The starting design is a 64-residue minibinder, two helices joined by a short loop, set against a DUF2487 domain-containing protein from Bacillaceae (the sequence may be one domain of it).

Target: MKWVSQDIAQYIQSKEYIDTAIVPLVPVGLGDKMLQSASMSEFIGILSLGLERQFAGRALLLPSFTYLHTENRQEIEVRLKLWETGLQEEGLPHIFFVTSDQVWIQSKDVLAGTLLWLPSLPLASMDDQQKKMLVNEQVKQLSELFTAKWREEDK

Starting design: SLEKLFALYREMYQIPADAFEYLEENAPGDRELKDQLIGSFKAASKAFARMGEIERRKEAARRQ

In silico complex, binder last:
Amino acid sequence: MKWVSQDIAQYIQSKEYIDTAIVPLVPVGLGDKMLQSASMSEFIGILSLGLERQFAGRALLLPSFTYLHTENRQEIEVRLKLWETGLQEEGLPHIFFVTSDQVWIQSKDVLAGTLLWLPSLPLASMDDQQKKMLVNEQVKQLSELFTAKWREEDK
Amino acid sequence: SLEKLFALYREMYQIPADAFEYLEENAPGDRELKDQLIGSFKAASKAFARMGEIERRKEAARRQ
Repeated sequence: MKWVSQDIAQYIQSKEYIDTAIVPLVPVGLGDKMLQSASMSEFIGILSLGLERQFAGRALLLPSFTYLHTENRQEIEVRLKLWETGLQEEGLPHIFFVTSDQVWIQSKDVLAGTLLWLPSLPLASMDDQQKKMLVNEQVKQLSELFTAKWREEDK
Repeated sequence: SLEKLFALYREMYQIPADAFEYLEENAPGDRELKDQLIGSFKAASKAFARMGEIERRKEAARRQ
């Protein structure tokens, strides 16, 4: 399910089936970092939609958690913990953070949810068919991680 | 073209080295992240192998 009014209306009717949140984490880099951060946003956007399609009956795709690359790290972490707590209280105990931003590797232990970190791939050099093929293979391998993590958390 | 695909594969090859170096400096004991990174690049390699096969089939069809 996606974060649009039609899907949310269905989510409200189907809360017992939707127990997973997918939260994309996207930096905004300015100046000489604009191209890199836009490329990350594109890759994570396509990947997150692929994951939502794969798990549409179980997962809710949230709007991207967006931050300036120059923001204070502790303040960003506090804001994300508020999202995590709110999602858990909503009945979404399985939380997957999807990002290419390597800054989250050092913050992994602050999060209760699962960090899925993938280096941004060079999509600008690919046509649309190549992008789809690459993202589909990434969705397949990440789907195995979702399944494994669900088994761990349901024990 | 295969030339463009090979140039793309070389660009892709440098990303794993930089990512593993970053993990060793910032999360040296994290097996879960290392396994995720390995899985990501195995999936990318599989996609590139399929792209290469498609390009070879296109070339064979043009010669007929």

The binder's first helix lies along the target's loop around Pro119 and Pro122 and reaches the helix carrying Gln102 and Ile105. Its second helix crosses the target's Leu115 to Trp117 strand and follows the helix bearing Met133, Glu137 and Gln138. All structures and binding effects here are predicted by computation, and none is measured. Each step makes one or more swaps in the parent, the best design so far, and is compared with it.

## Step 1: Y22N

Problem: What happens when the binder's Tyr22, in the first helix, becomes asparagine?

Solution: Y22N is predicted to bind far worse, and the parent stays. Tyr22 hydrogen-bonds to the backbone of the target's Gln102 and rests against Gln102 and Ile105. The variant cannot be placed reliably, so its contacts are unknown. Asparagine probably lacks the reach and nonpolar surface to replace the ring.

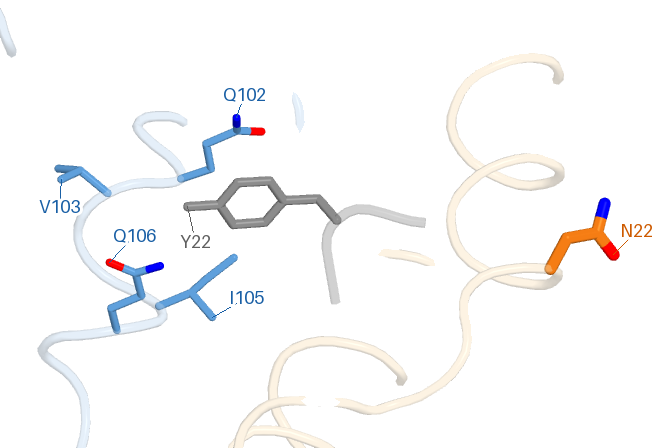
Y22N is laid onto the parent's pose near Gln102, Ile105 and Gln106, with the old side chain gray, the new one orange and target residues blue. Here and below, any dashes link polar atoms that lie close in one sampled model; the text follows the consensus of the predictions, so the two can differ.

## Step 2: E11F

Problem: How does phenylalanine fare in place of the binder's Glu11, in the first helix?

Solution: The swap is expected to reduce affinity sharply and is dropped. Glu11 lies against the target's Pro122, while the variant has no dependable pose. Aromatic rings often pair well with proline, but this one may be too bulky for the space.

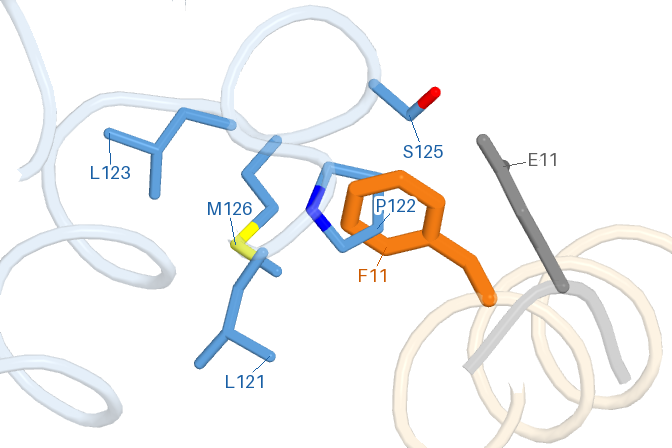
E11F is overlaid on the parent's pose beside the target's Leu121, Pro122 and Ser125.

## Step 3: M51H

Problem: What does histidine do in place of the binder's Met51, late in the second helix?

Solution: M51H is predicted to diminish binding and is not kept. Like methionine, histidine contacts the target's Gln130 and Met133, but a rigid, polar ring may fit them less well than a flexible, nonpolar chain. Elsewhere, the binder's Ala47 gains Met133, but its Leu8 loses Pro122, its Ala43 loses Gln141, and its Lys46 approaches the target's similarly charged Lys140.

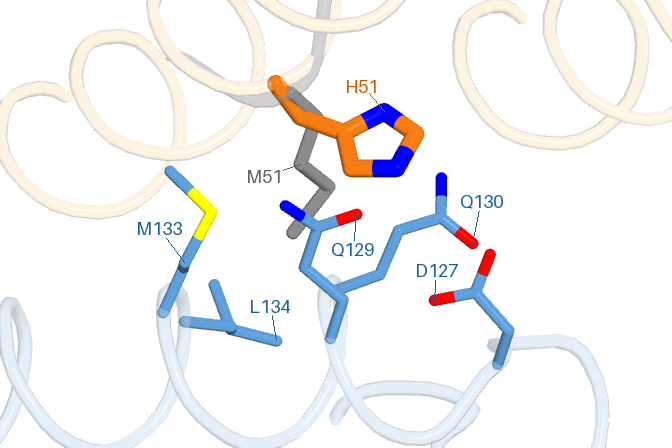
M51H is shown with the target's Gln130, Met133 and Leu134.

## Step 4: N26H

Problem: The binder's Asn26, at the end of the first helix, becomes histidine. What follows?

Solution: Predicted binding is essentially unchanged, so the parent stays. Both side chains touch the target's Gln106 and hydrogen-bond to it. Histidine's ring nitrogens can apparently do the job of the amide.

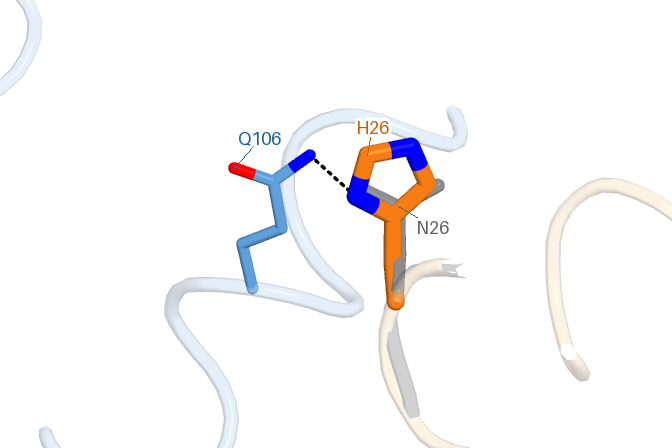
N26H appears beside the target's Gln106.

## Step 5: R10Q, Y13K and R50K

Problem: What comes of combining R10Q and Y13K in the first helix with R50K in the second?

Solution: The trio is expected to enhance affinity and becomes the parent. Binder positions 10 and 13 have no lasting target contact before or after. Lys50 keeps arginine's salt bridge to the target's Glu137 and now also nestles against that residue, though it remains near the positive Lys140. The binder's Met12 loses its packing with Leu121 and Pro122. A closer fit at Glu137 may help, but no single swap can be credited.

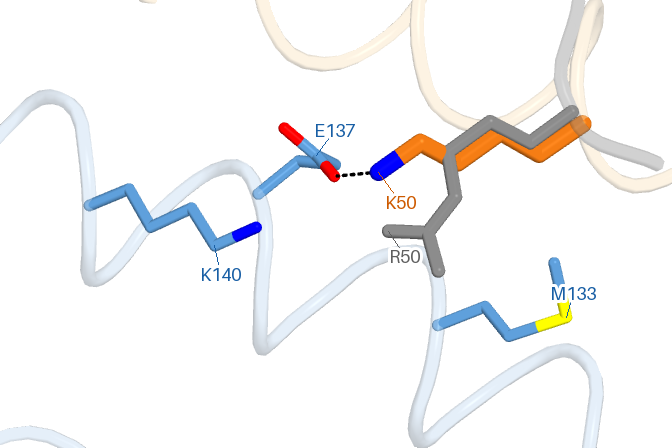
R50K is shown with the target's Met133, Glu137 and Lys140.

## Step 6: I54V

Problem: Does trimming the binder's Ile54 to valine, late in the second helix, matter?

Solution: I54V is predicted to bind about as well as the parent and is left behind. Isoleucine leans on the target's Met133, whereas the shorter valine only grazes Met133 and Gln129. This peripheral packing seems to contribute little.

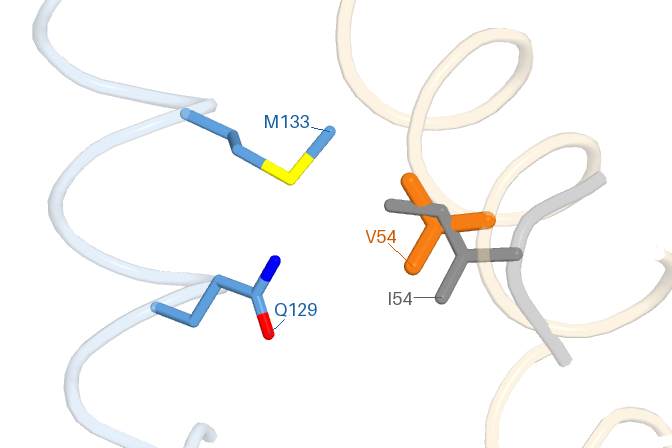
I54V appears near the target's Gln129 and Met133.

## Step 7: S40N

Problem: How does asparagine compare with the binder's Ser40, midway along the second helix?

Solution: No real change in affinity is expected, and serine stays. Ser40 hydrogen-bonds to the target's Gln138 through both side chain and backbone. Asn40 keeps the backbone bond, while its side chain instead bonds to the backbone of Trp117 and touches Leu118. The new contacts appear to offset the lost one.

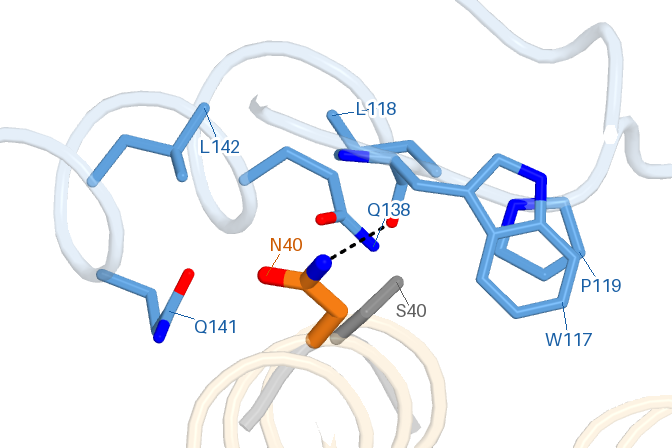
S40N is shown among the target's Trp117, Leu118 and Gln138.

## Step 8: L33D, G39Q and K46H

Problem: What is the joint effect of L33D, G39Q and K46H, all in the second helix?

Solution: Together they are predicted to diminish binding greatly and are discarded. In the parent, Leu33 sits against the target's Ile105 and Lys108, Gly39 brushes Gln141, and Lys46 lies along Glu137. The variant's position is too uncertain to read contacts from. Putting a charged aspartate against nonpolar Ile105 is a plausible cost, but the other swaps may share the blame.

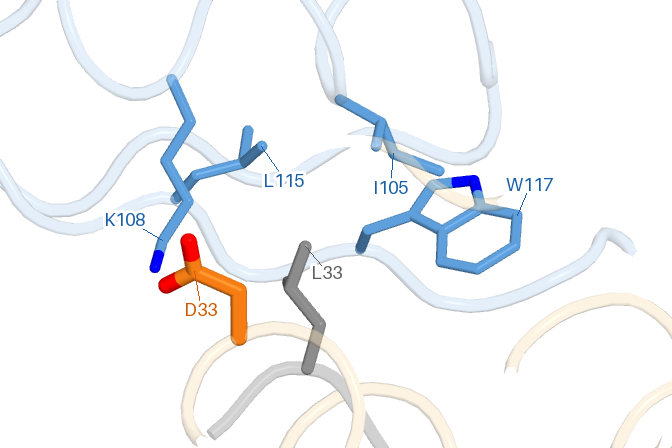
L33D is laid onto the parent's pose near the target's Ile105, Lys108 and Trp117.

## Step 9: F48D

Problem: What if the binder's Phe48, in the second helix, becomes aspartate?

Solution: This variant is predicted to bind much worse and is set aside. Phe48 only skims the target's Met126, and Asp48 has no persistent target contact. The binder's distant Tyr22 also loses its bond to the Gln102 backbone. These small changes hardly explain so large a drop. The ring may support the binder's own fold, which a charged aspartate could unsettle.

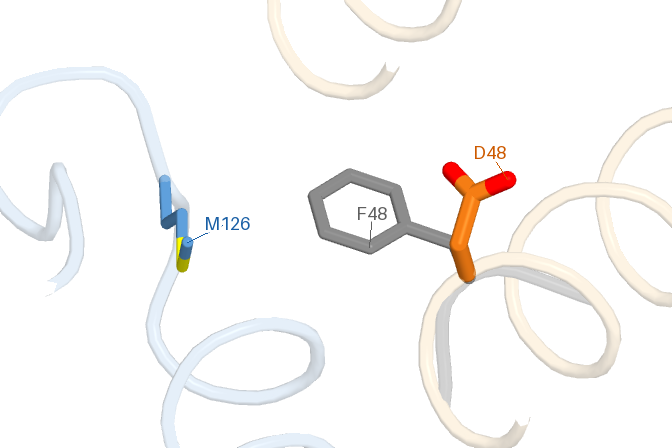
F48D appears with the target's Met126.

## Step 10: M12L, Y22R and L37F

Problem: How does the binder respond to M12L and Y22R in the first helix plus L37F in the second?

Solution: The combination is expected to reduce affinity, so the parent stands. Leu12 brushes the target's Leu121 as methionine did, and Phe37 retains leucine's contacts with Trp117 and Pro119. Arg22 still touches and hydrogen-bonds to Gln102, but gives up tyrosine's backbone bond and its contact with Ile105.

The binder's Asn26 picks up Ile105 and its Ser40 picks up Leu118. However, its Glu32 and Leu33 both lose the target's Lys108, and Glu32 nears the negative Glu152. Losing the tyrosine ring may matter, as in step 1, though this step does not isolate it.

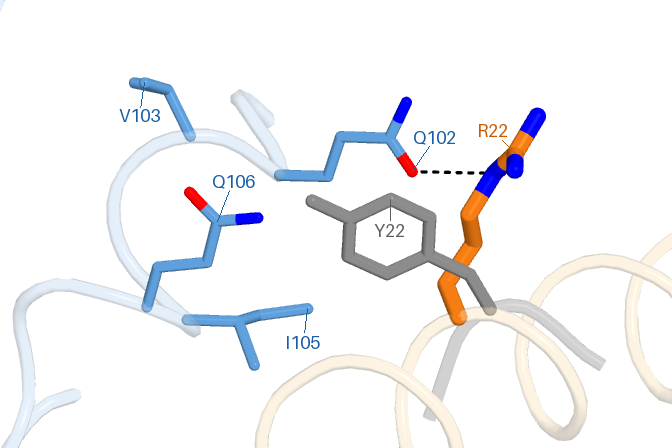
Y22R is shown with the target's Gln102, Ile105 and Gln106.

## Step 11: Q36M

Problem: Methionine replaces the binder's Gln36 in the second helix. What is the effect?

Solution: Q36M is predicted to diminish binding severely and is dropped. Gln36 hydrogen-bonds to the backbone of the target's Leu115 and Trp117 while lying against Leu116 and Leu145. No trustworthy pose emerges for the variant. Methionine is similar in size but lacks the amide, so it probably leaves the strand's polar backbone unsatisfied.

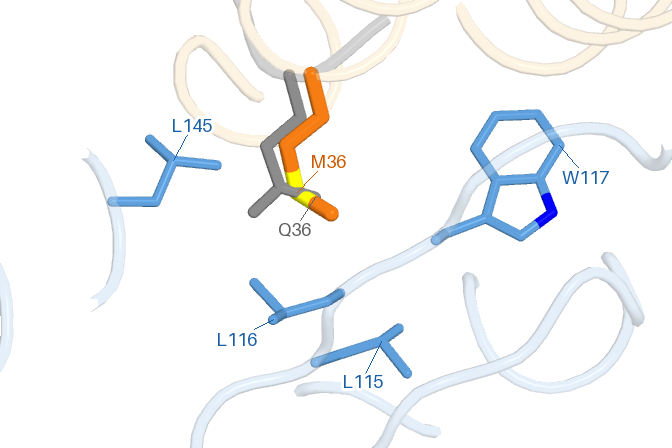
Q36M is overlaid on the parent's pose beside the target's Leu115, Leu116, Trp117 and Leu145.

## Step 12: L8R, A27G and A44G

Problem: What results from L8R in the first helix, A27G in the loop and A44G in the second helix?

Solution: A steep loss of affinity is expected, and none of the swaps is kept. The parent's Leu8 rests on the target's Ser125 and Met126. Its Ala27 lightly touches Ile105, as its Ala44 does Leu121, Leu134 and Gln138. The variant cannot be positioned with confidence. Arginine brings charge to a packing site and glycines can loosen a helical fold, but these possible causes cannot be separated.

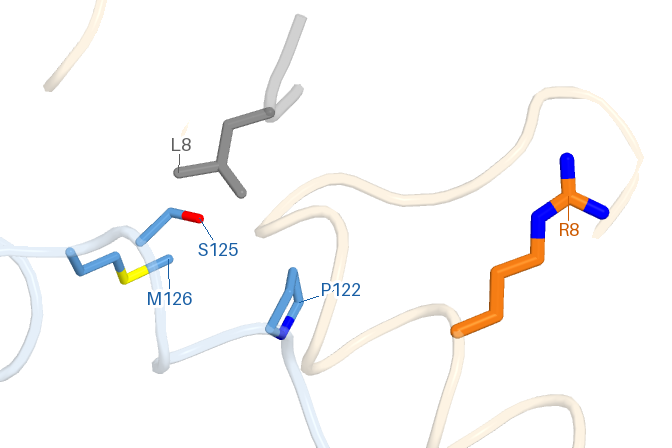
L8R is laid onto the parent's pose near the target's Pro122, Ser125 and Met126.

## Step 13: K13L

Problem: What does leucine do in place of the binder's Lys13, in the first helix?

Solution: K13L leaves predicted binding about level, and lysine remains. Neither residue makes steady contact with the target, which probably explains why charged and nonpolar side chains serve equally here.

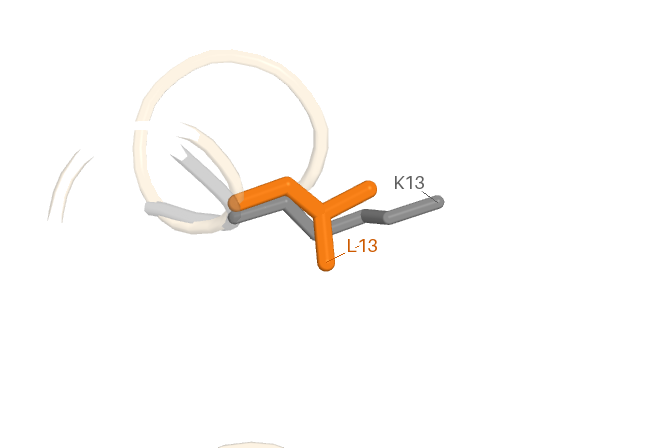
K13L is shown with no target residue close enough to draw.

## Step 14: A44N

Problem: How does the design fare when Ala44, in the second helix, grows to asparagine?

Solution: A44N is predicted to boost binding and joins the parent. Alanine only grazes the target's Leu121, Leu134 and Gln138. Asparagine settles against Leu134 and hydrogen-bonds to Gln138, apparently filling spare room with a group suited to the neighboring amide. In the first helix, the binder's Glu11 gains a hydrogen bond to Ser125 and its Met12 regains Pro122.

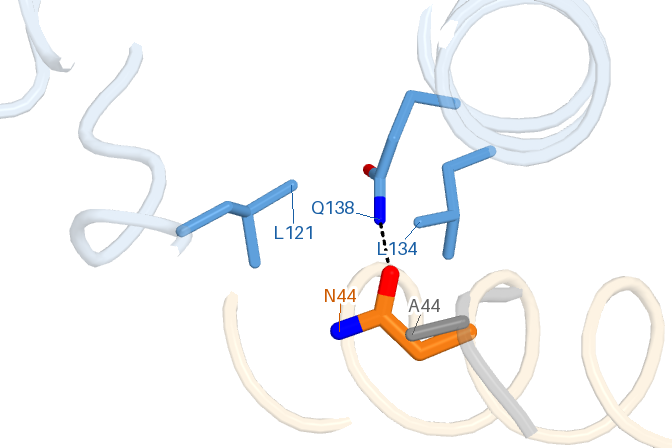
A44N appears among the target's Leu121, Leu134 and Gln138.

## Step 15: A27V, E32Q and Q36L

Problem: What follows from A27V in the loop with E32Q and Q36L in the second helix?

Solution: The set is predicted to bind far worse and is discarded. The parent's Ala27 skims the target's Ile105, its Glu32 forms salt bridges with Lys108 and Lys149 despite nearby Glu152, and its Gln36 bonds to the strand backbone. The variant has no reliable pose, but neutral Gln32 cannot form salt bridges and Leu36 has no amide. Step 11 suggests that losing the amide could be enough, leaving the cost of the other swaps unknown.

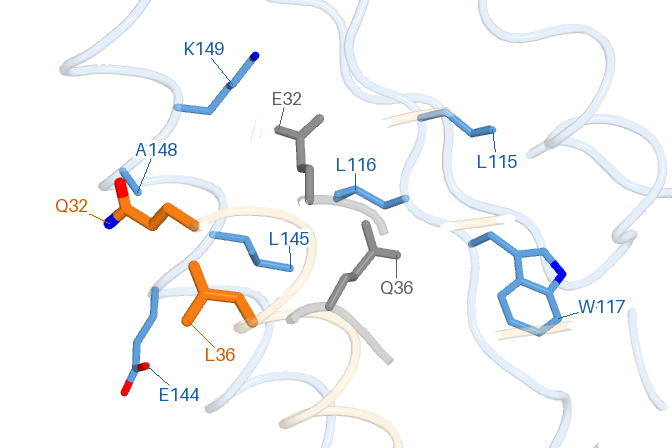
Q36L and E32Q are shown with the target's Leu115, Trp117, Leu145 and Lys149.

## Step 16: E53K

Problem: What does reversing the charge of the binder's Glu53, in the second helix, do?

Solution: Affinity is expected to hold roughly steady, and the parent is retained. Neither glutamate nor lysine engages the target consistently, so the charge here seems to matter little.

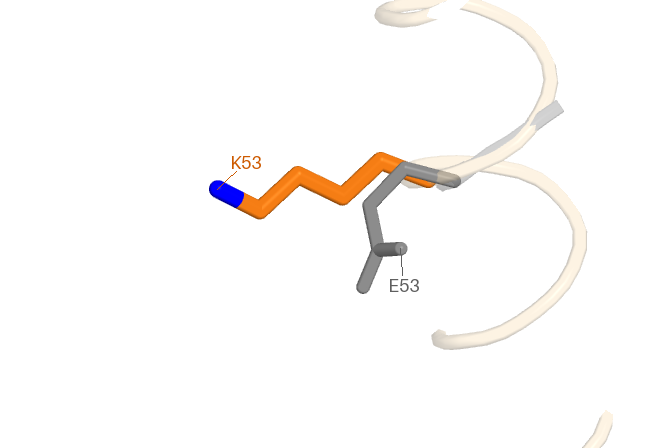
E53K is shown without target residues, as none lies close enough.

## Step 17: K34R

Problem: How does arginine compare with the binder's Lys34, early in the second helix?

Solution: The two are predicted to bind similarly, so lysine stays. The swap preserves the positive charge, and neither side chain has a lasting target contact.

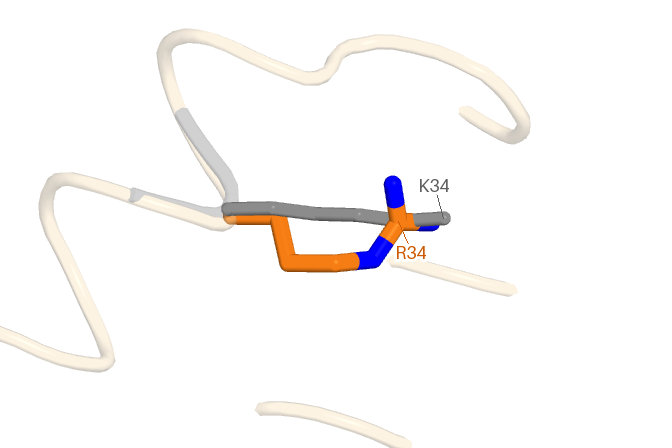
K34R appears with no target residue near enough to draw.

## Step 18: A43N

Problem: What happens when the binder's Ala43, in the second helix, becomes asparagine?

Solution: A43N is expected to reduce affinity heavily and is not adopted. Alanine fits against the target's Glu137, Gln138 and Gln141. Asparagine keeps only Glu137, adding a hydrogen bond to its backbone. The binder's Gln36 gains a backbone bond to Gln141 and its Lys50 reaches Met133, but Gln36 loses the Leu115 backbone and Lys46 loses Glu137. Unlike position 44, this site seems too tight for asparagine, which may nudge the helix out of place.

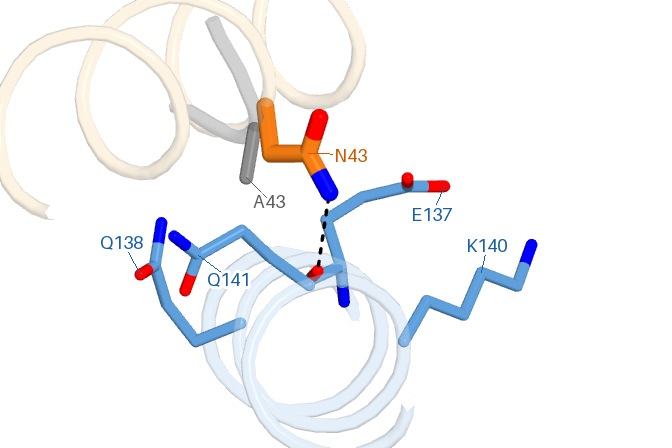
A43N is shown with the target's Glu137, Gln138 and Gln141.

## Step 19: P16Y

Problem: What is the effect of tyrosine in place of the binder's Pro16, in the first helix?

Solution: P16Y is predicted to bind better and is carried forward. Pro16 has no steady target contact, whereas Tyr16 lies against the target's Pro119. The binder's Met12 and Ile15 gain Leu121, and its Leu23 gains Ile105. In exchange, its Glu11 loses the Ser125 bond, Met12 loses Pro122 and Phe41 loses Pro119. The favorable pairing of an aromatic ring with proline may explain the gain, and removing a proline from the helix could also contribute.

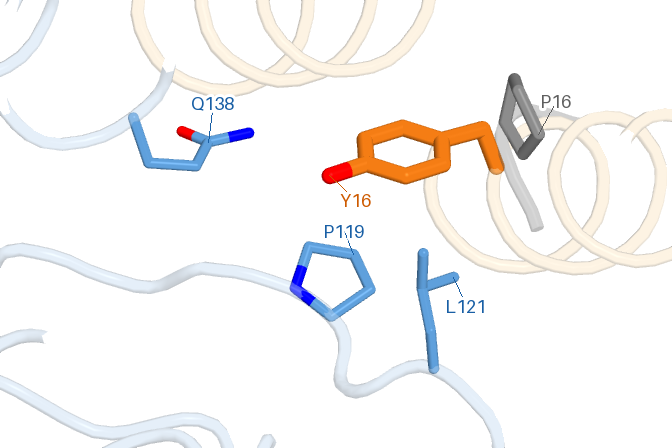
P16Y appears near the target's Pro119, Leu121 and Gln138.

## What the target wants

The best design carries R10Q, Y13K, P16Y, A44N and R50K. It has a confidently modelled interface and is predicted to bind far better than the start.

Final design: SLEKLFALYQEMKQIYADAFEYLEENAPGDRELKDQLIGSFKANSKAFAKMGEIERRKEAARRQ

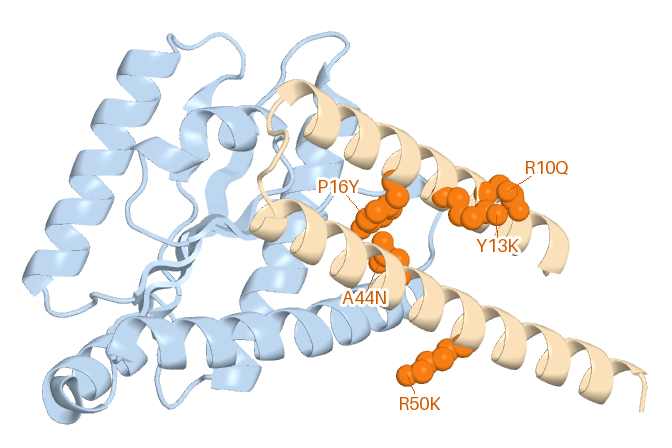
The whole final complex shows the target in pale blue, the binder in pale orange and the side chains that differ from the start as orange spheres.

The predictions favor a binder that meets the target's strand backbone with an amide, Gln36, and places aromatic rings at position 22, against Gln102 and Ile105, and position 16, against Pro119. Along the target's Gln130 to Gln141 stretch, they favor a small Ala43, an Asn44 that bonds to Gln138 and a flexible, nonpolar Met51. Polar residues suit binder positions 26 and 40, each with some latitude.

The best design also keeps Leu8 and Leu33 for packing, Glu32 facing the target's Lys108 and Lys149, and a positive residue at 50 facing Glu137, although these positions change only in combined swaps. Binder positions 13, 34, 53 and 54 tolerate the substitutions tried.

The predictions argue against a nonpolar side chain at 36, phenylalanine at 11, histidine at 51, asparagine at 22 or 43, and aspartate in place of Phe48, which seems important despite hardly meeting the target.